# A nanobody against the strands and helices of a RelE/ParE family toxin

The surface this nanobody covers has two neighboring parts: helices bearing greasy side chains and acidic groups, and strands presenting aromatic rings, basic residues and an exposed backbone edge. It belongs to a RelE/ParE family toxin from a type II toxin-antitoxin system of Bacteroidota. All structures here are computed, and each verdict rests on a prediction about the interface, not on a measured affinity.

Target sequence: MELKIFWSQLAEDQLIDIFQAGVKIAKKIVTDIVDKTIDIDKNPKIGQTEELLKDRKQEFRYLVSSNYKIIYYINLETQRIVIANVFDTRQNPEKLSETK

Starting nanobody: QVQLVESGGGLVQAGGSLRLSCAASGFLFIVWRMEWYRQAPGKEREGVAAIEPGGHGTRYADSVKGRFTISRDNAKNTVYLQMNSLKPEDTAVYYCNVESNNEERPGLQYWGQGTQVTVSA

A model of the two together, with the target as the first chain:
């Protein structure tokens, strides 16, 4: 079974927003987030279960990079790992509900 | 809006080296797969090398393994193909390609206009 990593539009937009801050540290933050995801395909359950989204059918998990939770799930129908949300933990946790 | 511009091609003797560059714009480069393809006169376009987002996970055609190296510079939105120990059969137009890994538009591909590499005996 070969899983490939895909990104939701929400997660891409979040990376774009970080990257467009335009400073060197923002570019490093984006690079570190992407680098954190590169081995999920080899160990899909490496992330912790996201308890705030436990009522969702996707079984969301997360990894942490800097102040960000990288929210992901495994889509078995498409054989993809979907990075669903790059969530800034400095925000209100209720905004995690925007994860699709 | 997506643009890919290849450069670095030229004429080189067998055994020589070239470094190709592909400058990308119009998309979030760091999360997209980047690939190099080539097409010799009268032949079908073939895959040469691929690199996953973040610079991790490289793949090569058997005919170029050990001689070519793909790399990416995410700060410059640029993919490179270092070609060493070049052979006349490497003569081709080399194309840069990006394949979308956006869950809404999976597998969509964009191509550059290509750069000519000619390897003389």
């Amino acid at each position: 079974m070969e899983l490939k990593i895909f990104w939701s539009q929400l997660a891409e937009d979040q990376l774009i927003d970080i990257f467009q801050a335009g400073v060197k540290i923002a570019k490093k933050i984006v690079t570190d987030i992407v680098d954190k995801t590169i081995d999920i395909d080899k160990n899909p359950k490496i992330g912790q279960t996201e308890e705030l989204l436990k009522d969702r059918k996707q079984e969301f998990r997360y990894l942490v990079s800097s102040n960000y939770k990288i929210i992901y799930y495994i889509n078995l129908e498409t054989q993809r790992i979907v990075i669903a949300n790059v969530f800034d933990t400095r925000q209100n946790p209720e905004k995690l509900s925007e994860t699709k | 809006q997506v643009q890919l511009v290849e450069s670095g091609g030229g004429l080189v003797q067998a055994g020589g080296s070239l470094r190709l560059s592909c400058a990308a714009s119009g998309f979030l480069f760091i999360v997209w797969r980047m690939e190099w393809y080539r097409q010799a006169p009268g032949k079908e376009r073939e895959g040469v090398a691929a690199i996953e987002p973040g610079g991790h996970g490289t793949r090569y055609a058997d005919s170029v393994k050990g001689r070519f190296t793909i790399s990416r510079d995410n700060a410059k939105n640029t993919v490179y193909l270092q070609m060493n120990s070049l052979k006349p059969e490497d003569t081709a137009v080399y194309y840069c390609n990006v394949e979308s890994n956006n869950e809404e538009r999976p597998g969509l591909q964009y191509w550059g206009q290509g750069t000519q590499v000619t390897v003389s005996a």

Numbering runs sequentially along each chain, without an antibody numbering scheme. Swaps are always in the binder, mostly within reach of the target from the loops CDR1, CDR2 and CDR3. Each mutant is built from and compared with the reference, the best design so far, initially the starting nanobody.

## The helical face

The first mutant combines Leu28Phe in CDR1 with Gly54Thr in CDR2. Leu28 rests on the target's Glu12, Leu15 and Ile16, while Gly54 only grazes its Val34 and Asp35. Predicted binding is essentially unchanged, and the reference stays. Phe28 extends to target Phe19 and Val30, and Thr54 meets target Thr31 and Val34 and hydrogen-bonds to Asp35. Binder Ile30 loses its contact with Thr31, however, which may offset the gains.

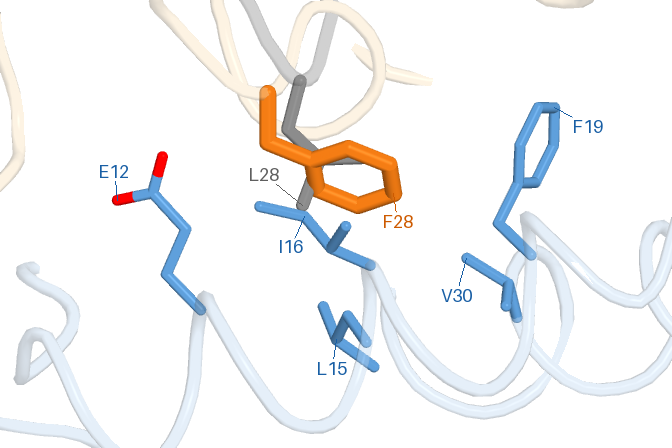
Leu28Phe beside target Leu15, Ile16 and Phe19, with the old side chain gray, the new one orange and target residues blue. Here and below, any dashes link polar atoms that lie close in one sampled model; the description keeps to bonds found in a majority of the models.

## CDR3 along the strand edge

Ser100Tyr and Asn102Asp both alter CDR3, where Ser100 brushes target Phe6 and Asn102 hydrogen-bonds to target Gln9 and Glu12. Predicted affinity is far lower, and no reliable binding mode emerges. Aspartate would replace a hydrogen-bond donor with a negative charge beside the acidic Glu12, a plausible repulsion, though the bulky tyrosine may also interfere.

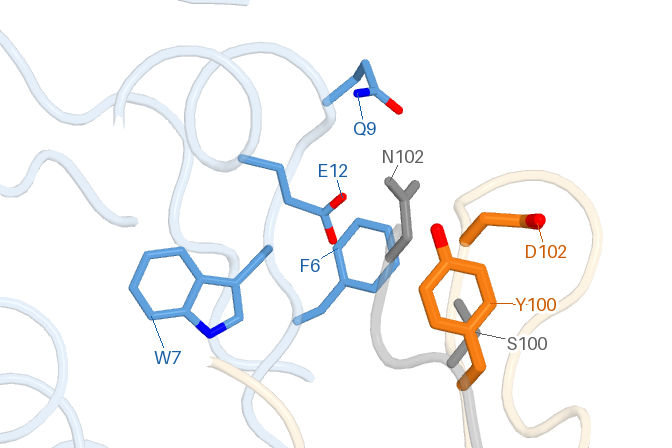
Asn102Asp and Ser100Tyr with target Phe6, Gln9 and Glu12.

Next come Val31Gln in CDR1, Asn101Met and Asn102Arg. Val31 lies against target Trp7 and Glu12, Asn101 touches target Phe6 and pairs its backbone with that of Trp7, and Asn102 bonds to Gln9 and Glu12. The mutant underperforms in silico. Its placement is too uncertain for contacts to explain why.

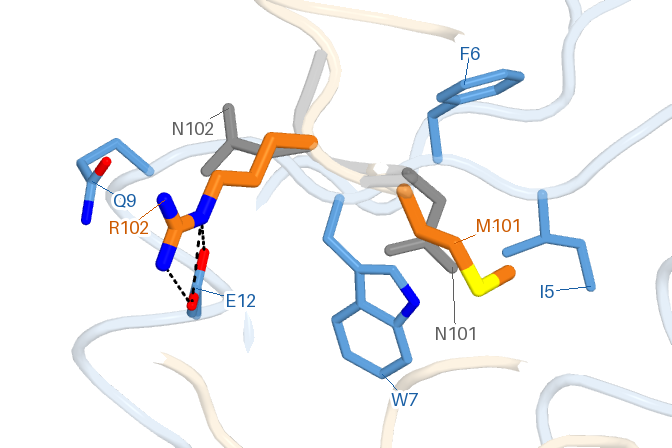
Asn102Arg and Asn101Met with target Phe6, Trp7 and Glu12.

Another mutant joins Val31Gln and Asn101Met to Ser100Leu, changing the residues that meet target Trp7, Glu12 and Phe6. Predicted binding is improved, and all three swaps enter the reference. Gln31 lies on target Trp7 and Leu15 and hydrogen-bonds to Glu12. Met101 keeps the backbone pairing and spreads over target Lys4, Phe6 and Arg80, as suits a flexible, nonpolar chain.

Elsewhere, binder Trp32 gains target Trp7, the Gly54 backbone bonds to target Asp35, and Glu99 forms a salt bridge with target Lys4, while Glu103 loses its backbone bond to Trp7. Leu100 has no lasting target contact and may instead shape the loop. Since Gln31 and Met101 also occur in the preceding mutant, their value appears to depend on their neighbors.

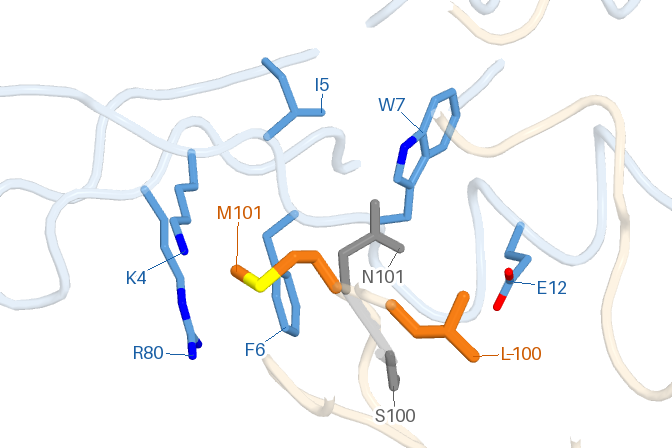
Asn101Met and Ser100Leu with target Lys4, Phe6, Trp7 and Arg80.

## The charged partners Lys4 and Glu12

Glu99Trp and Asn102Trp put large rings into CDR3. Glu99 holds the salt bridge to target Lys4, and Asn102 now touches target Trp7 and hydrogen-bonds to Glu12. The pair is predicted to be harmful and is dropped. Trp99 finds no stable partner, and Trp102 leans on Glu12 without a hydrogen bond. Losing both polar links may outweigh the backbone bond to target Trp7 and salt bridge to Arg80 that Glu103 regains.

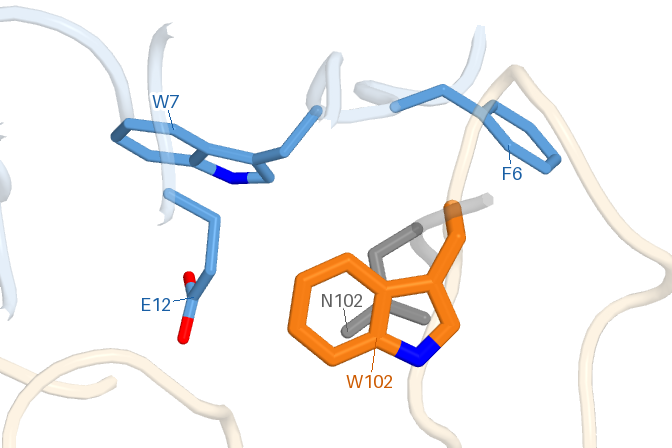
Asn102Trp with target Phe6, Trp7 and Glu12.

Glu99Tyr and Asn102Arg replace the same partners of target Lys4 and Glu12. This combination is predicted to be harmless, with no gain that would displace the reference. Tyr99 makes no persistent contact, but Arg102 forms a salt bridge with Glu12, and Glu103 again pairs with the target's Trp7 backbone. The contrast with the tryptophans suggests that a polar link to Glu12 matters more than one to Lys4.

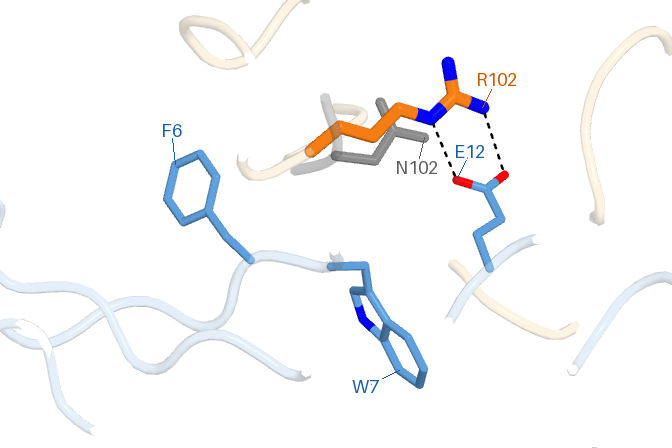
Asn102Arg with target Phe6, Trp7 and Glu12.

## CDR1 on the helices and CDR3 on the strands

Leu28Lys accompanies Glu103Asp and Pro106Leu in CDR3. In the reference, Leu28 sits on target Leu15 and Phe19, Glu103 lies along target Phe6, Ser8 and Gln9 and bonds to the Gln9 backbone, and Pro106 skims Phe6 and Arg80. Predicted binding is sharply reduced, leaving no trustworthy model of the complex. A charge on the greasy patch is one likely cost, but shortening the acid and removing the rigid proline could also unsettle CDR3.

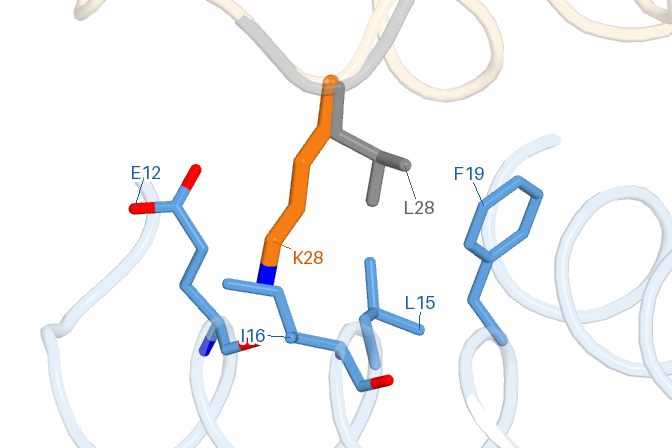
Leu28Lys, overlaid on the reference pose, with target Leu15, Ile16 and Phe19.

Ile30Leu in CDR1 comes with Glu99Trp and Met101Ile. Ile30 touches target Phe19 and Val30, Glu99 pairs with target Lys4, and Met101 covers Lys4, Phe6 and Arg80. These swaps are expected to hurt badly, and the binder cannot be placed with confidence. Isoleucine branches next to the backbone and may be unable to lie across the strands as methionine does, although its effect is not isolated.

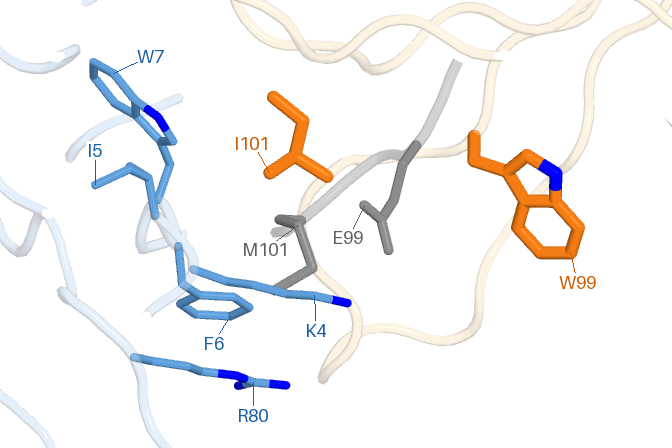
Met101Ile and Glu99Trp with target Lys4, Phe6 and Arg80.

Leu28Ile and Ile30Leu exchange isomers at the residues covering target Leu15, Phe19 and Val30, while Asn102Arg replaces the hydrogen-bond donor to Glu12. Predicted affinity is lower. Ile28 now touches target Leu15 and Ile16, and Leu30 moves to Lys27, Val30 and Val34, so neither holds Phe19. Arg102 makes its salt bridge, but the binder's links to target Asp35 and Lys4 disappear. Shape, and not just greasiness, seems to matter in CDR1.

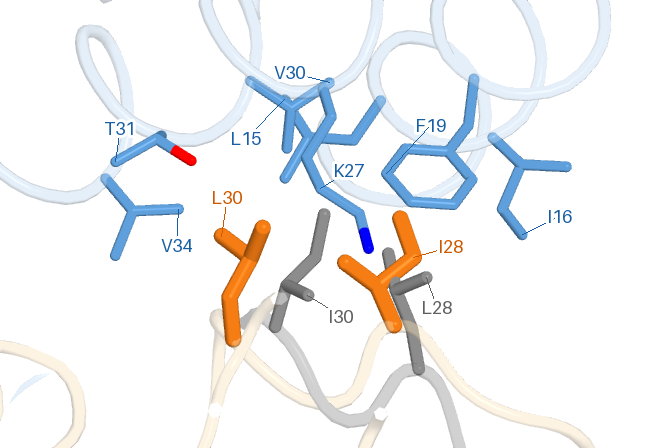
Ile30Leu and Leu28Ile with target Leu15, Ile16, Phe19 and Val30.

## CDR2 beside Val34 and Asp35

Gln31Val and Met101Asn restore starting residues, together with Pro53Gln in CDR2. Gln31 bonds to target Glu12, Met101 spans Lys4, Phe6 and Arg80, and Pro53 rests on Val34. The mutant underperforms heavily in silico, and the binder shifts on the target. Val31 retains only target Trp7, Asn101 scarcely reaches Phe6 and Arg80 and loses the backbone pairing, and Gln53 touches Ile5 and Val34. Like charges also approach: binder Arg33 nears target Lys4, and binder Glu52 nears target Glu2. Weaker anchoring and repulsion probably compound each other.

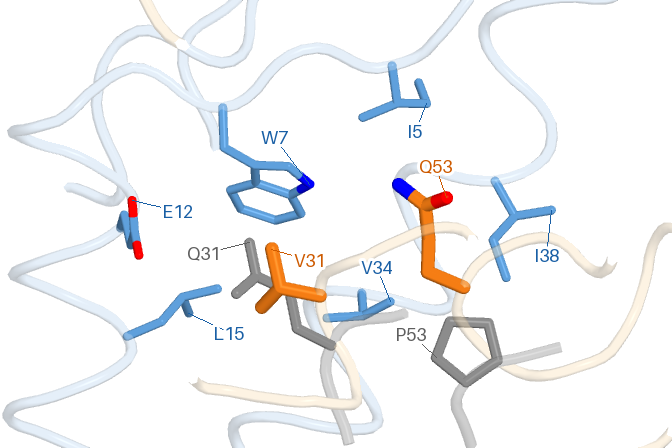
Gln31Val and Pro53Gln with target Ile5, Trp7, Glu12 and Val34.

Gly54Ile, Met101Arg and Glu103Arg change the backbone partner of target Asp35 and the residues flanking target Phe6. Predicted binding is greatly reduced, with no dependable docking arrangement. The arginines would bring positive charge toward the target's Lys4 and Arg80, which makes repulsion a reasonable suspect.

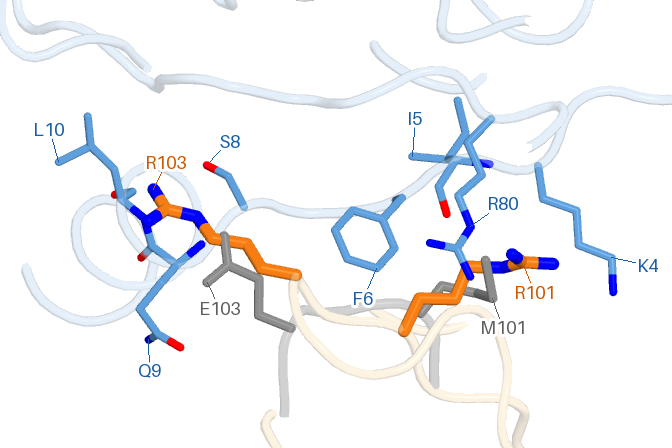
Met101Arg and Glu103Arg, overlaid on the reference pose, with target Lys4, Phe6 and Arg80.

Pro53Phe, Gly54Ser and Glu103Gly alter the contacts with target Val34, Asp35 and the stretch from Phe6 to Gln9, respectively. Together they are predicted to be very harmful, and the complex is poorly defined. Replacing a proline-glycine pair may reshape CDR2, while glycine at 103 removes a contacting side chain and could loosen CDR3.

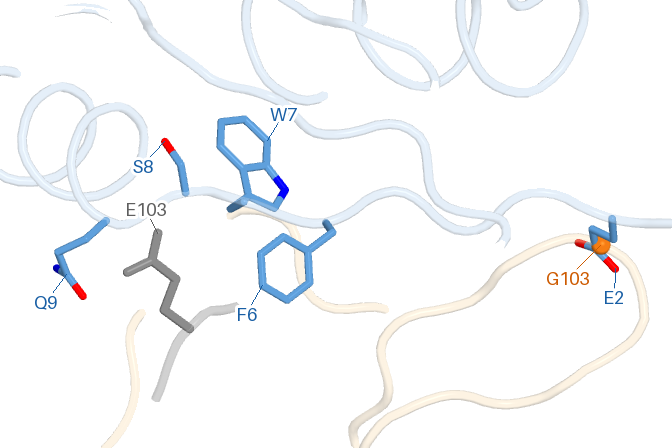
Glu103Gly, overlaid on the reference pose, with target Phe6, Ser8 and Gln9.

Gly54Tyr and Glu99Ala replace the residues linked to target Asp35 and Lys4. Predicted affinity falls steeply, and no convincing pose is found. Because an earlier mutant loses the Lys4 bridge without penalty, suspicion falls on tyrosine crowding the helix. Threonine fits at 54 in the starting background, so there may be room only for something modest.

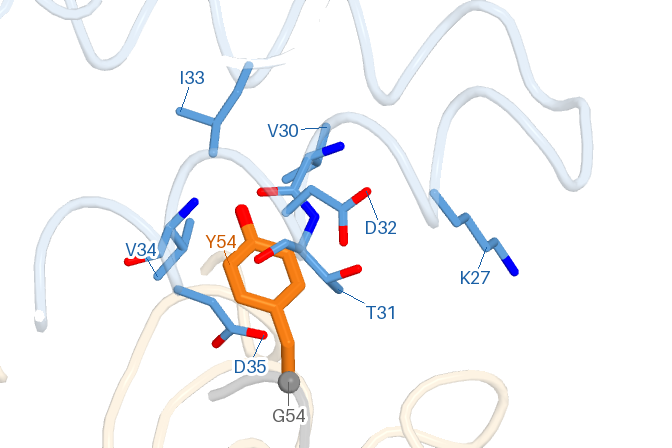
Gly54Tyr, overlaid on the reference pose, with target Thr31, Val34 and Asp35.

Leu28Met, Gly54Asn and Asn102Asp touch all three loops, at residues that meet target Leu15 and Phe19, Asp35, and Trp7 and Glu12, respectively. The set is expected to hurt severely, and the binding geometry is unresolved. As before, Asp102 would face the like-charged Glu12, though Asn54 could share the blame.

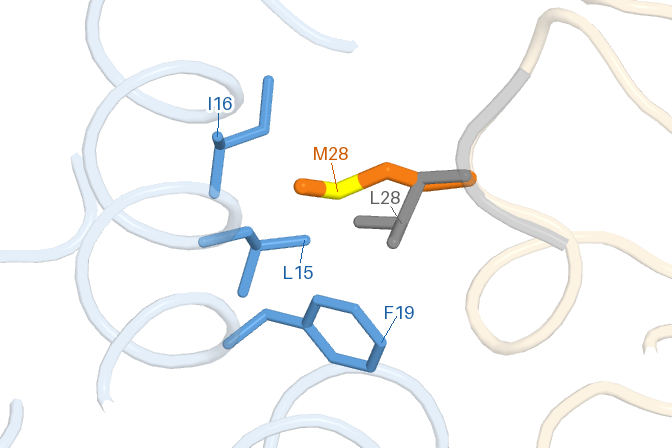
Leu28Met, overlaid on the reference pose, with target Leu15, Ile16 and Phe19.

## Around Phe19, Glu12 and Ile38

Leu28Lys and Ile30Lys replace the CDR1 residues covering target Leu15, Phe19 and Val30. Predicted binding is much reduced, and the binder has no well-supported position. With only these two sites changed, the likely lesson is that this nonpolar patch cannot repay the cost of stripping water from charged groups.

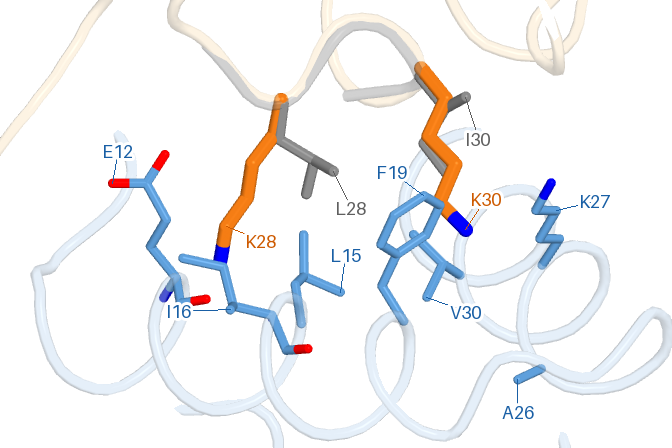
Ile30Lys and Leu28Lys, overlaid on the reference pose, with target Leu15, Phe19 and Val30.

Leu28Met and Asn102His change the residue on target Leu15 and Phe19 and the one bonded to Glu12. Predicted affinity is about level, so the reference stands. Met28 lies on target Ile16 and Phe19, and His102 keeps a hydrogen bond to Glu12. Each preserves the chemistry of its site, which probably explains the tolerance and suggests that Met28 is not the main fault in the mutant carrying Asn54 and Asp102.

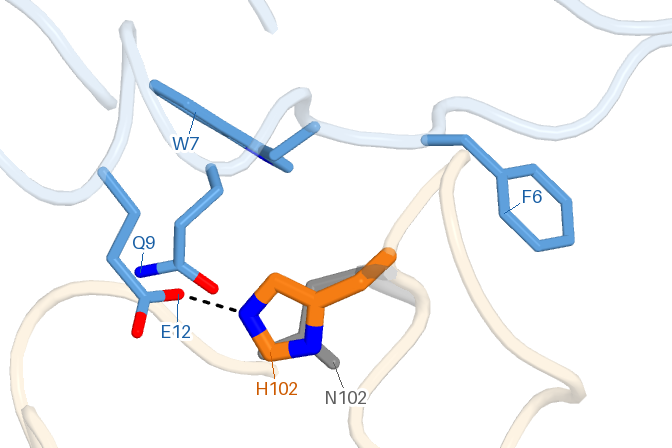
Asn102His with target Trp7, Gln9 and Glu12.

Glu52Asn in CDR2 is paired with Asn102Arg. Glu52 touches target Ile38, while Asn102 meets target Trp7 and Glu12. The pair is predicted to be helpful, and both swaps are kept. Asn52 stays on Ile38, and Arg102 forms a salt bridge with Glu12. Binder Glu103 regains its backbone bond to target Trp7, its salt bridge to Arg80 and its contact with Val82, while Glu99 releases Lys4. Removing a negative charge near a greasy residue on an acidic helix may contribute. Neither swap is tested alone, however, and other Arg102 mutants make the same bridge without a predicted gain.

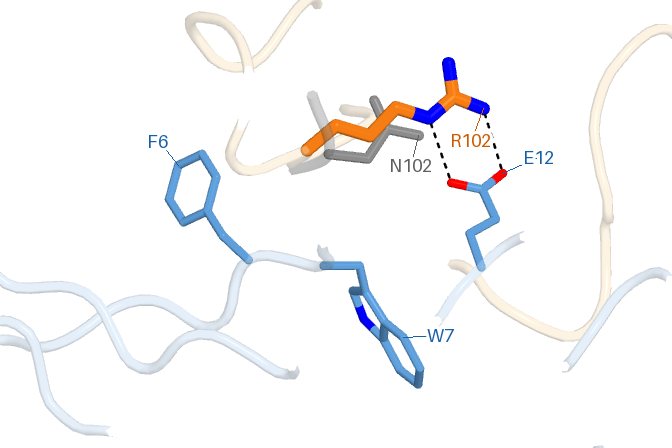
Asn102Arg with target Phe6, Trp7 and Glu12.

## The whole interface

This mutant is the best design overall, carrying Val31Gln, Glu52Asn, Ser100Leu, Asn101Met and Asn102Arg. It far outperforms the starting nanobody in silico, although its modelled interface is only moderately certain.

Final sequence: QVQLVESGGGLVQAGGSLRLSCAASGFLFIQWRMEWYRQAPGKEREGVAAINPGGHGTRYADSVKGRFTISRDNAKNTVYLQMNSLKPEDTAVYYCNVELMREERPGLQYWGQGTQVTVSA

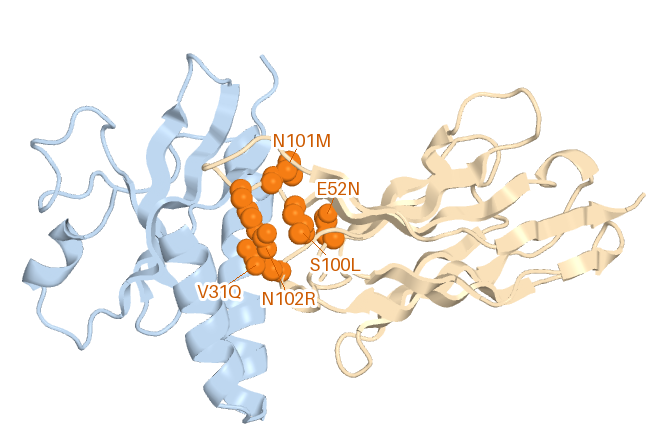
The final complex, with the target pale blue, the binder pale orange and side chains that differ from the start as orange spheres.

On the helices, the predictions favor nonpolar residues at binder positions 28 and 30, covering target Leu15, Phe19 and Val30. Leucine and isoleucine serve, respectively, and phenylalanine or methionine appears tolerated at 28. Binder Gln31 and Trp32 lie against target Trp7, while a compact CDR2 places Asn52 on Ile38 and Pro53 on Val34.

Along the strands, they favor backbone pairing from binder positions 101 and 103 to target Trp7, with flexible methionine at 101 over Lys4 and Phe6 and glutamate at 103 facing Arg80. Position 102 suits a hydrogen-bond donor or positive charge directed at target Glu12, whereas the bridge from 99 to Lys4 appears dispensable.

The choices to avoid, all inferred from combined swaps, are lysines on the greasy helical patch, an acid or tryptophan at 102, arginines facing the basic strands, and bulky replacements at 53 and 54.